The target is a DUF4258 domain-containing protein from Rhodospirillales, possibly just one domain of it.

Target sequence: MYEDEAETIRTMMRARARIIYSKHADRERMPEREITDRDVRTVLETCLEITQIRENDQGPVWSVEGHDLDGRRLRICVAVKARRNIVIVVTTIELK

Starting nanobody, numbered sequentially along its chain: EVQLVESGGGLVQAGGSLRLSCVASGITLKDLLLAWYRQPPGNERDWVATIYRGETRYADSVKGRFTVSRDNAKNTLYLQMNSLEPEDTATYYCWDGINNIWGQGTLVTVSS

Predicted structure:
């Protein structure tokens, strides 16, 4: 659906984008679902699709979906700072 | 045209072994996110194993019995299945997780 944005995130990850995790993602969602940094990197690197882009107070948030190494389908909600090659992980969600 | 074609399925006795192959054409497997899934009769498709670059992962139900590997020279993904059990009966599919491409499947039947 958002194929240009999907290619943007794949390109950023190939260029070794820095990942910054929000407190919510790092301290709550990731431990709750046993989602690791490696899982997040895999989903972002291999981005299957972006299903939604929604605006919040701090700019657009992209819903990146894909599979981790353990066969789980995940949604990684990110704010993208393409100029600085930074991806900010806002939250993580395990999908069924 | 990109195609993944599985082969190597068949009927095997419990305790036996099979090696499945997935040959790719139109795409190079080397750096892809690749996986095997299986669909038991009348059930949903279940994840079995993943290989991504140098990393492999396995579902708990197959750990220690199944091995996923890739031969880049032959552009082929493999699943070595040992100590097969009747519960391993399923159609096995290879999957390219980057391009979301599935093979057509190969049937494995494990009799007791």

Every structure and every shift in binding described here is a computed prediction, not a measurement.

Does the R57W variant represent an improvement in binding to the target?

Result: No, a large predicted regression. The binder's R57, in CDR2, rests against target L69 and forms a salt bridge with target D70. Tryptophan is bulky and uncharged, so it cannot supply that bridge. The variant has no reliable modelled pose, and the starting design remains the running best.

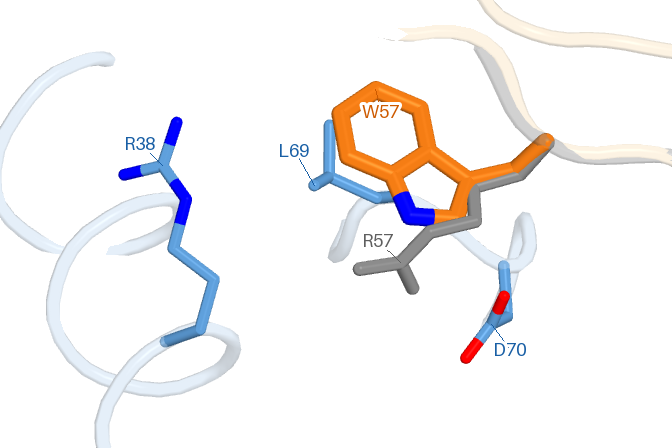
R57W overlaid on the earlier pose near target R38, L69 and D70, with the old side chain gray, the new one orange and target residues blue. In every panel, a dashed line is a polar contact in that particular model; the text counts only contacts that most of the models share.

Suppose T50N/I98T were present. Would this nanobody become a poorer binder?

Result: Yes, a much poorer one, by prediction. Binder T50, in CDR2, touches target L69 and hydrogen-bonds to its backbone, while I98, in CDR3, leans on target T46. Both replacements are more polar and may pack less well, but the variant's placement is uncertain and neither change can be singled out.

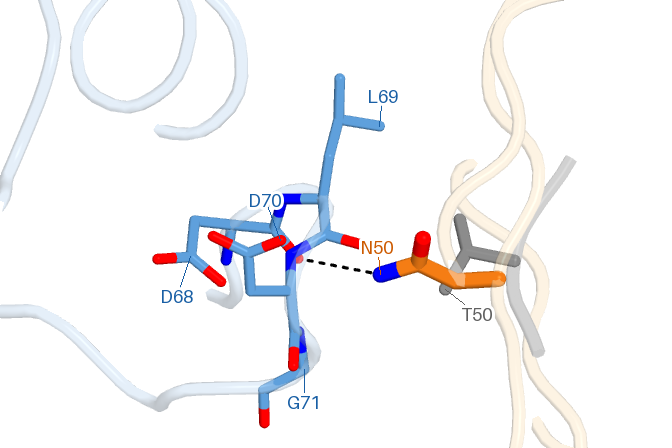
T50N with target D68, L69, D70 and G71.

What happens to binding in the Y52N/G97D variant?

Result: It likely drops sharply. The binder's Y52, in CDR2, covers target T42, T46 and L69 and hydrogen-bonds to E45, a span too wide for asparagine. Binder G97, in CDR3, only grazes target T46 and L48, and aspartate adds a charge there. No dependable pose emerges to show which change hurts.

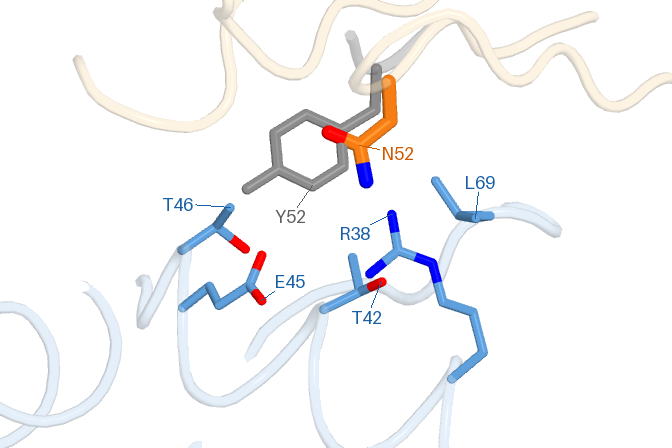
Y52N overlaid on the earlier pose, with target T42, E45, T46 and L69.

Does Y52W/R57S improve binding to the target?

Result: No, a large regression is predicted. Tryptophan keeps a ring at binder position 52, but changes its shape and lacks the hydroxyl suited to target E45. Serine gives up the charge facing target D70. Either could matter, and the complex cannot be modelled with confidence.

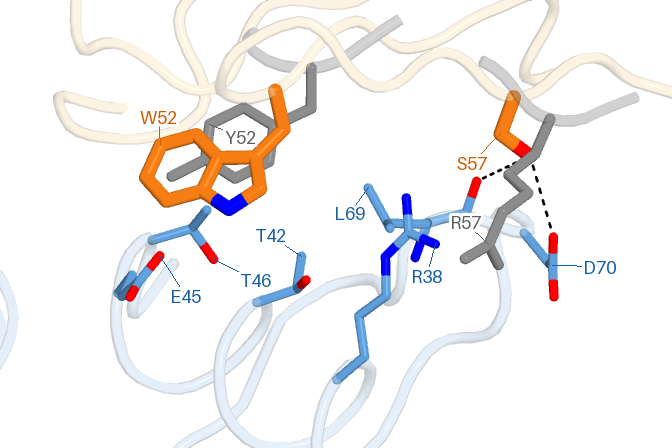
Y52W/R57S with target T42, E45, T46, L69 and D70.

Suppose the binder carried R57N. Would it bind more poorly?

Result: Yes, the prediction is a poorer binder. Asparagine is polar, but it is neutral and much shorter than arginine. With the pose unresolved, a reasonable inference is that polarity alone cannot replace the salt bridge to target D70 and the long chain lying against L69.

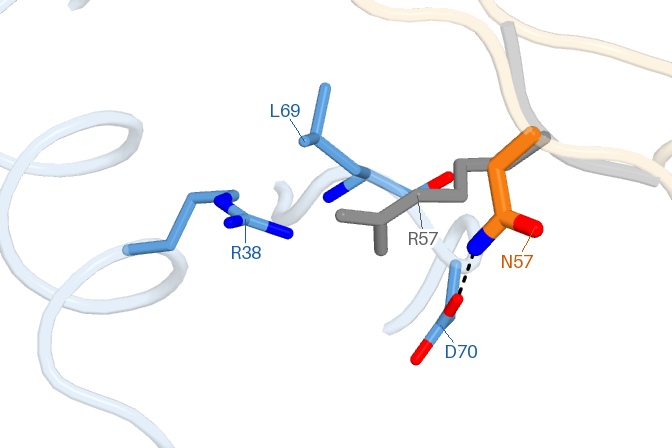
R57N with target R38, L69 and D70.

What happens to binding with R57S alone?

Result: It likely goes down, again without a trustworthy pose. Like the other replacements for the binder's R57, serine has no positive charge for target D70. The predicted loss is smaller than for Y52W/R57S, which suggests that tryptophan at 52 does harm of its own in that pair.

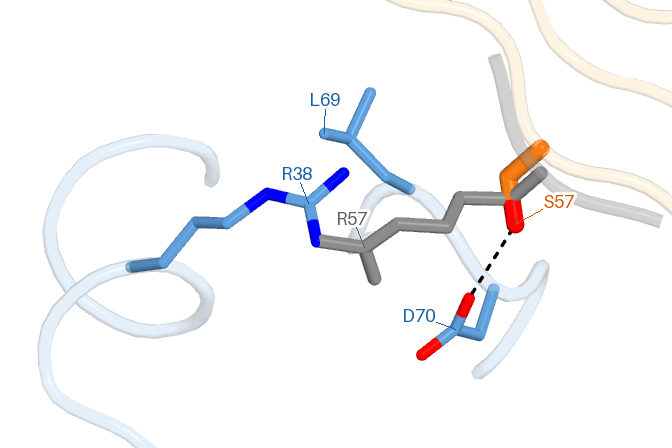
R57S with target R38, L69 and D70.

Is the Y52Q variant an improvement in binding?

Result: No, a large predicted step backward, from a single change. Glutamine can form hydrogen bonds, but it lacks the broad, flat face that the binder's tyrosine lays against target T42, T46 and L69. That face probably matters, though where this variant sits is unclear.

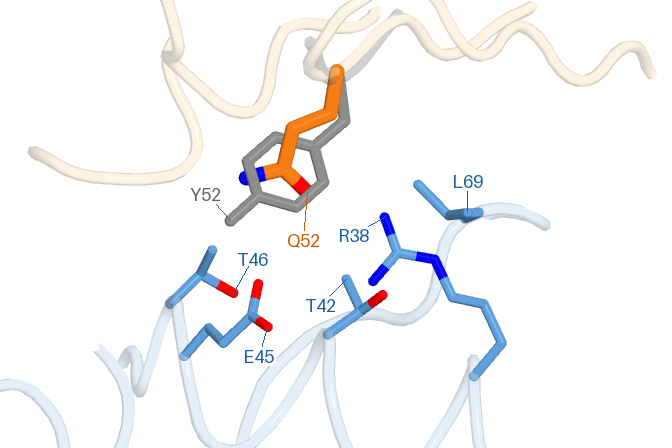
Y52Q overlaid on the earlier pose, with target T42, E45, T46 and L69.

Suppose L33V/E55D were present. Would the binder be poorer for it?

Result: Yes, far poorer in the prediction. Binder L33, in CDR1, contacts target T46, while E55, in CDR2, forms a salt bridge with target R38 and touches L69. Each change keeps the chemistry but shortens the side chain. Lost reach is a plausible cause, although there is no firm pose to check.

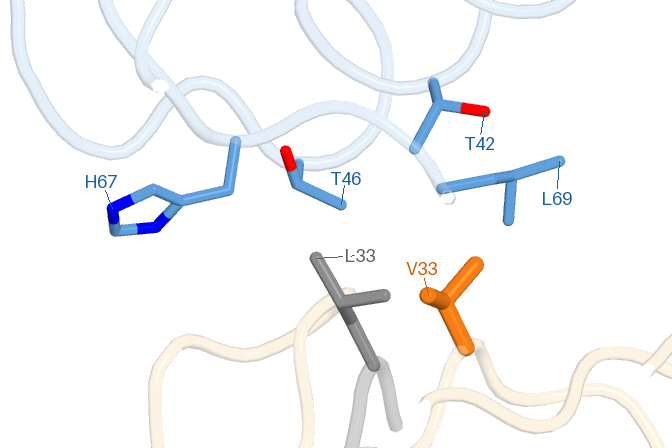
L33V with target T42, T46, H67 and L69.

What happens to binding in the T50V/E55V variant?

Result: It likely falls a long way. Valine mimics threonine's shape without the hydroxyl that can bond to the backbone of target L69, and at binder position 55 it removes the charge facing target R38. The binder cannot be placed reliably, and the two effects cannot be separated.

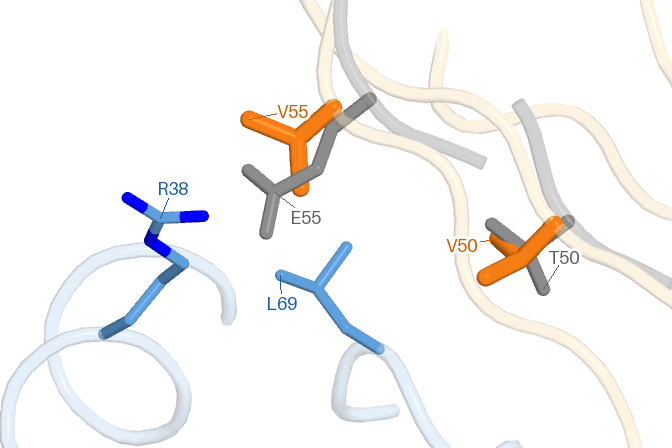
T50V/E55V with target R38 and L69.

Does the R53L/N99Y variant represent an improvement in binding?

Result: Yes, a predicted improvement, and it becomes the running best. Neither the binder's R53, in CDR2, nor its N99, in CDR3, has a lasting contact with the target. Their replacements only brush it, L53 at target E45 and Y99 at R10.

Elsewhere, binder L33 now meets target H67, and I98 meets target R10. The gain may come from the loops settling differently, but the light new contacts explain little and neither change can take the credit alone.

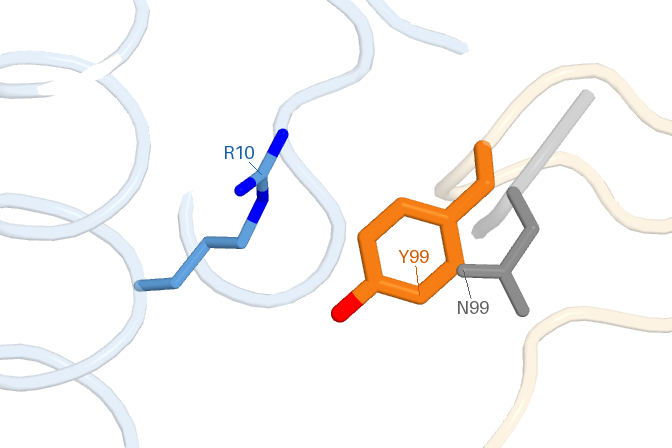
N99Y with target R10.

Suppose L53F/E55L were added to the running best. Would it become a poorer binder?

Result: Yes, a poorer one is predicted. Binder F53 makes no sustained contact. L55 still lies against target L69 and touches R38, but cannot form the salt bridge. Binder L33 gains target T42, while I98 loses target R10. The missing charge pair may contribute, though it is not isolated here.

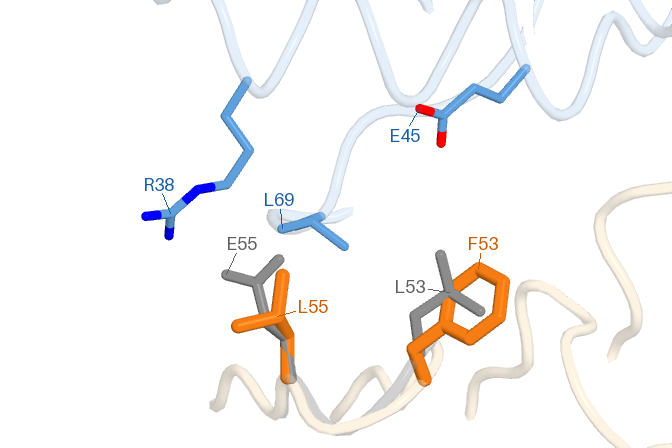
L53F/E55L with target R38, E45 and L69.

What happens to binding in the L33I/Y52M variant?

Result: It likely goes down steeply, and no convincing pose is found. Isoleucine branches closer to the backbone than the binder's L33, which may spoil the fit against target T46 and H67. Methionine offers neither ring nor hydroxyl at 52, consistent with the other losses on replacing that tyrosine, though either change could be responsible.

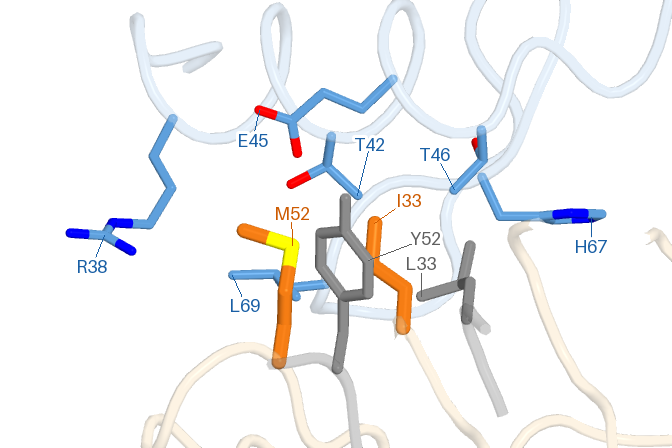
L33I/Y52M with target T42, E45, T46, H67 and L69.

Does L33E/L53I make for better binding?

Result: No, a large computed regression. Glutamate puts a charge where the binder's leucine packs against target T46 and H67, and burying a charge is costly. That seems a likelier cause than the swap at 53, which barely reaches target E45, but the pose is uncertain and the changes come together.

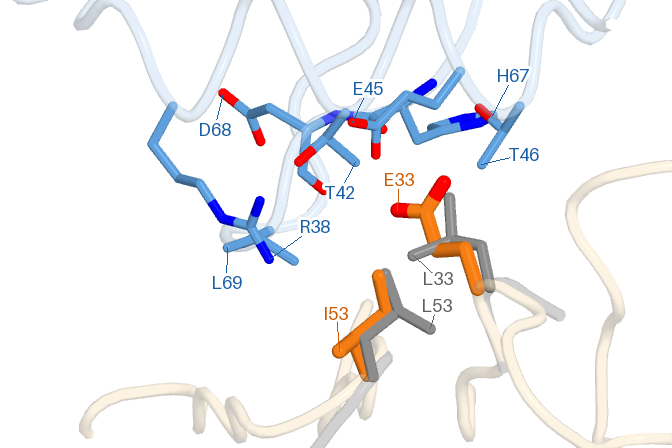
L33E/L53I with target T42, E45, T46 and H67.

Suppose T50S/R57Y were present. Would this be a poorer binder?

Result: Yes, much poorer, as modelled. Serine keeps the hydroxyl at binder position 50 but drops a methyl group beside target L69. Tyrosine at 57 has no charge for target D70, which fits the earlier losses at that position. Without a settled pose, serine's share is unknown.

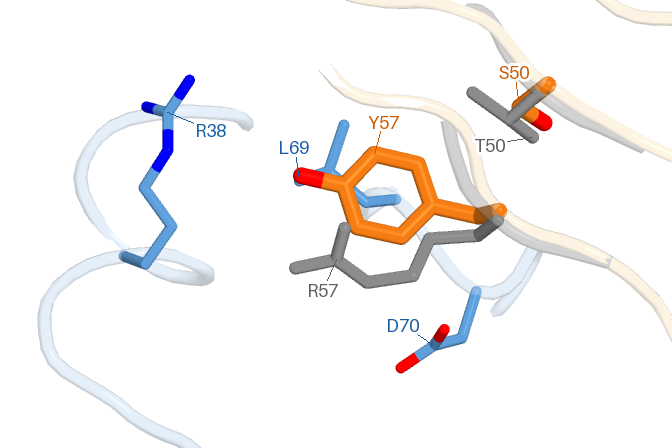
T50S/R57Y overlaid on the earlier pose, with target R38, L69 and D70.

What happens to binding in the G97N variant?

Result: It likely goes down a great deal. Where the binder's glycine only skims target T46 and L48, asparagine hydrogen-bonds to both the side chain and backbone of T46. Meanwhile binder L33 loses touch with target H67. These contacts do not explain so large a drop, and they show that new hydrogen bonds need not improve a prediction.

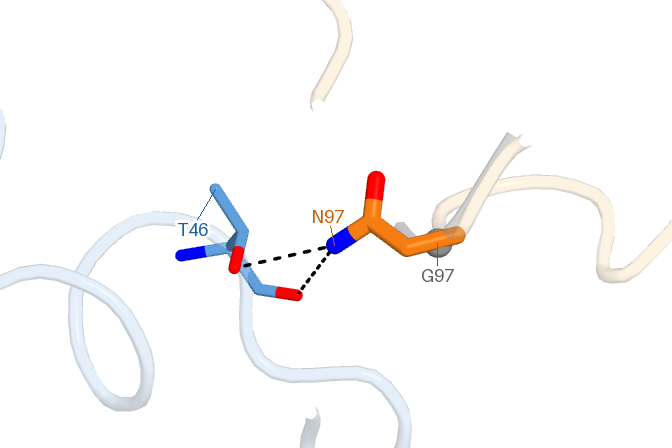
G97N with target T46.

Does the L33Y variant represent an improvement in binding?

Result: Yes, a predicted improvement, and it is carried forward as the running best. The binder's tyrosine keeps leucine's contacts with target T46 and H67, adds T42, and hydrogen-bonds to the backbone of D68. A ring with a polar tip seems well suited to this stretch between a target helix and strand.

Binder W95 also gains target L48, and the backbone of I98 bonds to target R10. Binder T50 loses both its packing and its hydrogen bond with target L69, so those contacts appear dispensable in this setting.

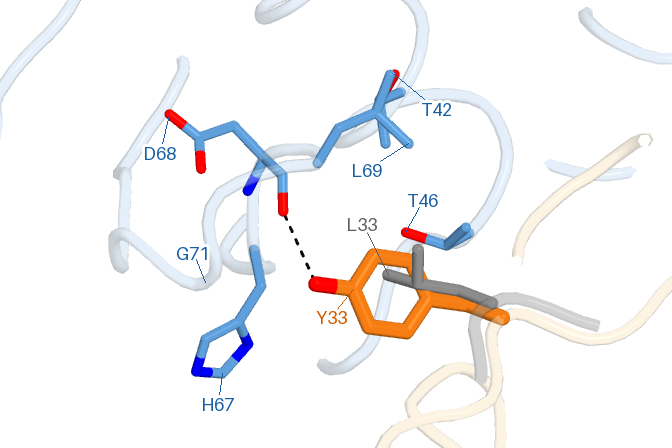
L33Y with target T42, T46, H67 and D68.

Suppose G97Q/I98N were added. Would the running best become a poorer binder?

Result: No, a better one by prediction, and it takes over as the running best. Binder Q97 packs against target T46, L48, G66 and H67, and hydrogen-bonds to T46 and the backbone of H67. N98 stays on target T46 but gives up I98's contacts with R10, while binder T50 touches target L69 again.

Glutamine is longer than asparagine, which may let it bridge helix and strand where N97 bonds only to target T46. But Y33 and N98 are also present now, so that extra length cannot be credited alone.

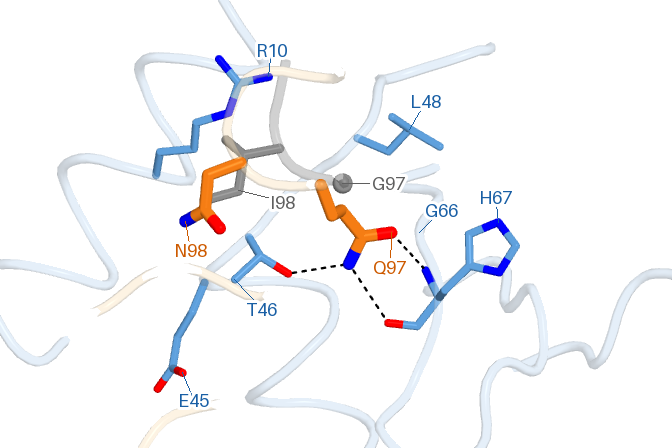
G97Q/I98N with target R10, T46, L48, G66 and H67.

What happens to binding in the Y33M variant?

Result: It likely goes down. Methionine touches the same target residues as the binder's tyrosine, T42, T46, H67 and D68, but loses the hydrogen bond to D68's backbone. Binder T50 regains its bond to the backbone of target L69, apparently without making up the difference. Tyrosine's hydroxyl, its rigid ring, or both seem to count, and Y33 stays.

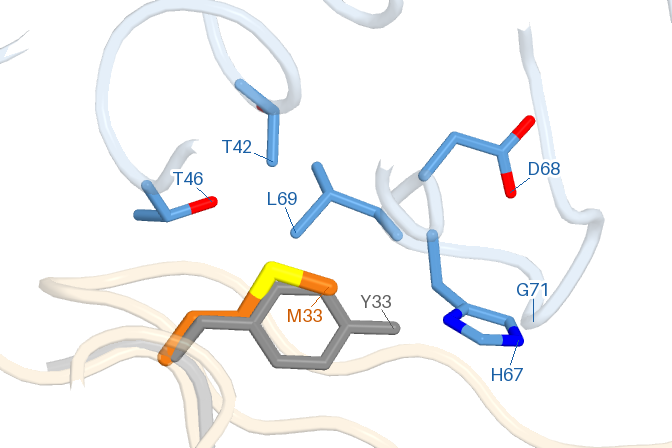
Y33M with target T42, T46, H67 and D68.

The best design overall carries L33Y/R53L/G97Q/I98N/N99Y. It is predicted to bind far better than the start, with a confidently modelled interface.

Final sequence: EVQLVESGGGLVQAGGSLRLSCVASGITLKDLYLAWYRQPPGNERDWVATIYLGETRYADSVKGRFTVSRDNAKNTLYLQMNSLEPEDTATYYCWDQNYNIWGQGTLVTVSS

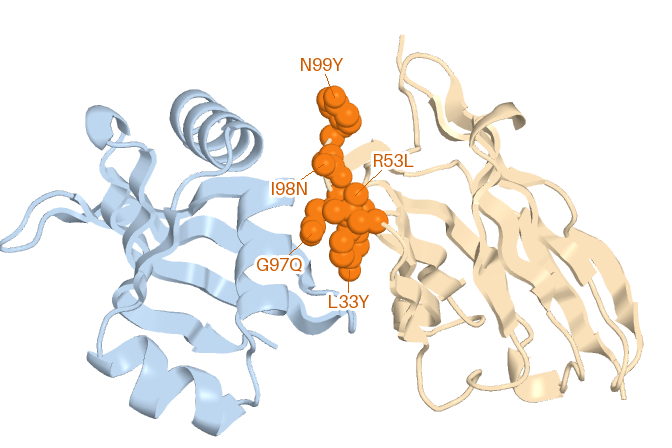
The final complex, with the target pale blue, the binder pale orange and the side chains that differ from the start as orange spheres.

The predictions favor a binder that covers the target's helix at T42, E45 and T46, the strand residues L48 and G66 to D68, and the loop at L69 and D70. They favor tyrosine at binder positions 33 and 52, each combining broad packing with a hydrogen bond, to target D68's backbone and E45 respectively. At 57 they favor arginine, long enough to lie along target L69 and charged to pair with D70.

Glutamine at binder position 97 is favored together with N98, as is L53 together with Y99. Binder T50 and E55 are worth keeping against target L69, although they are changed only in pairs and E55's bridge to R38 is not among the final contacts. Binder W47, W95 and N100 complete the interface but go untested.

The predictions argue against replacing the binder's Y52, removing the charge at 57, or putting asparagine at 97. At 33, methionine falls short of tyrosine, and valine, isoleucine and glutamate appear only in pairs that fare far worse. Polar groups seem to pay off here when they come with a side chain that also packs well.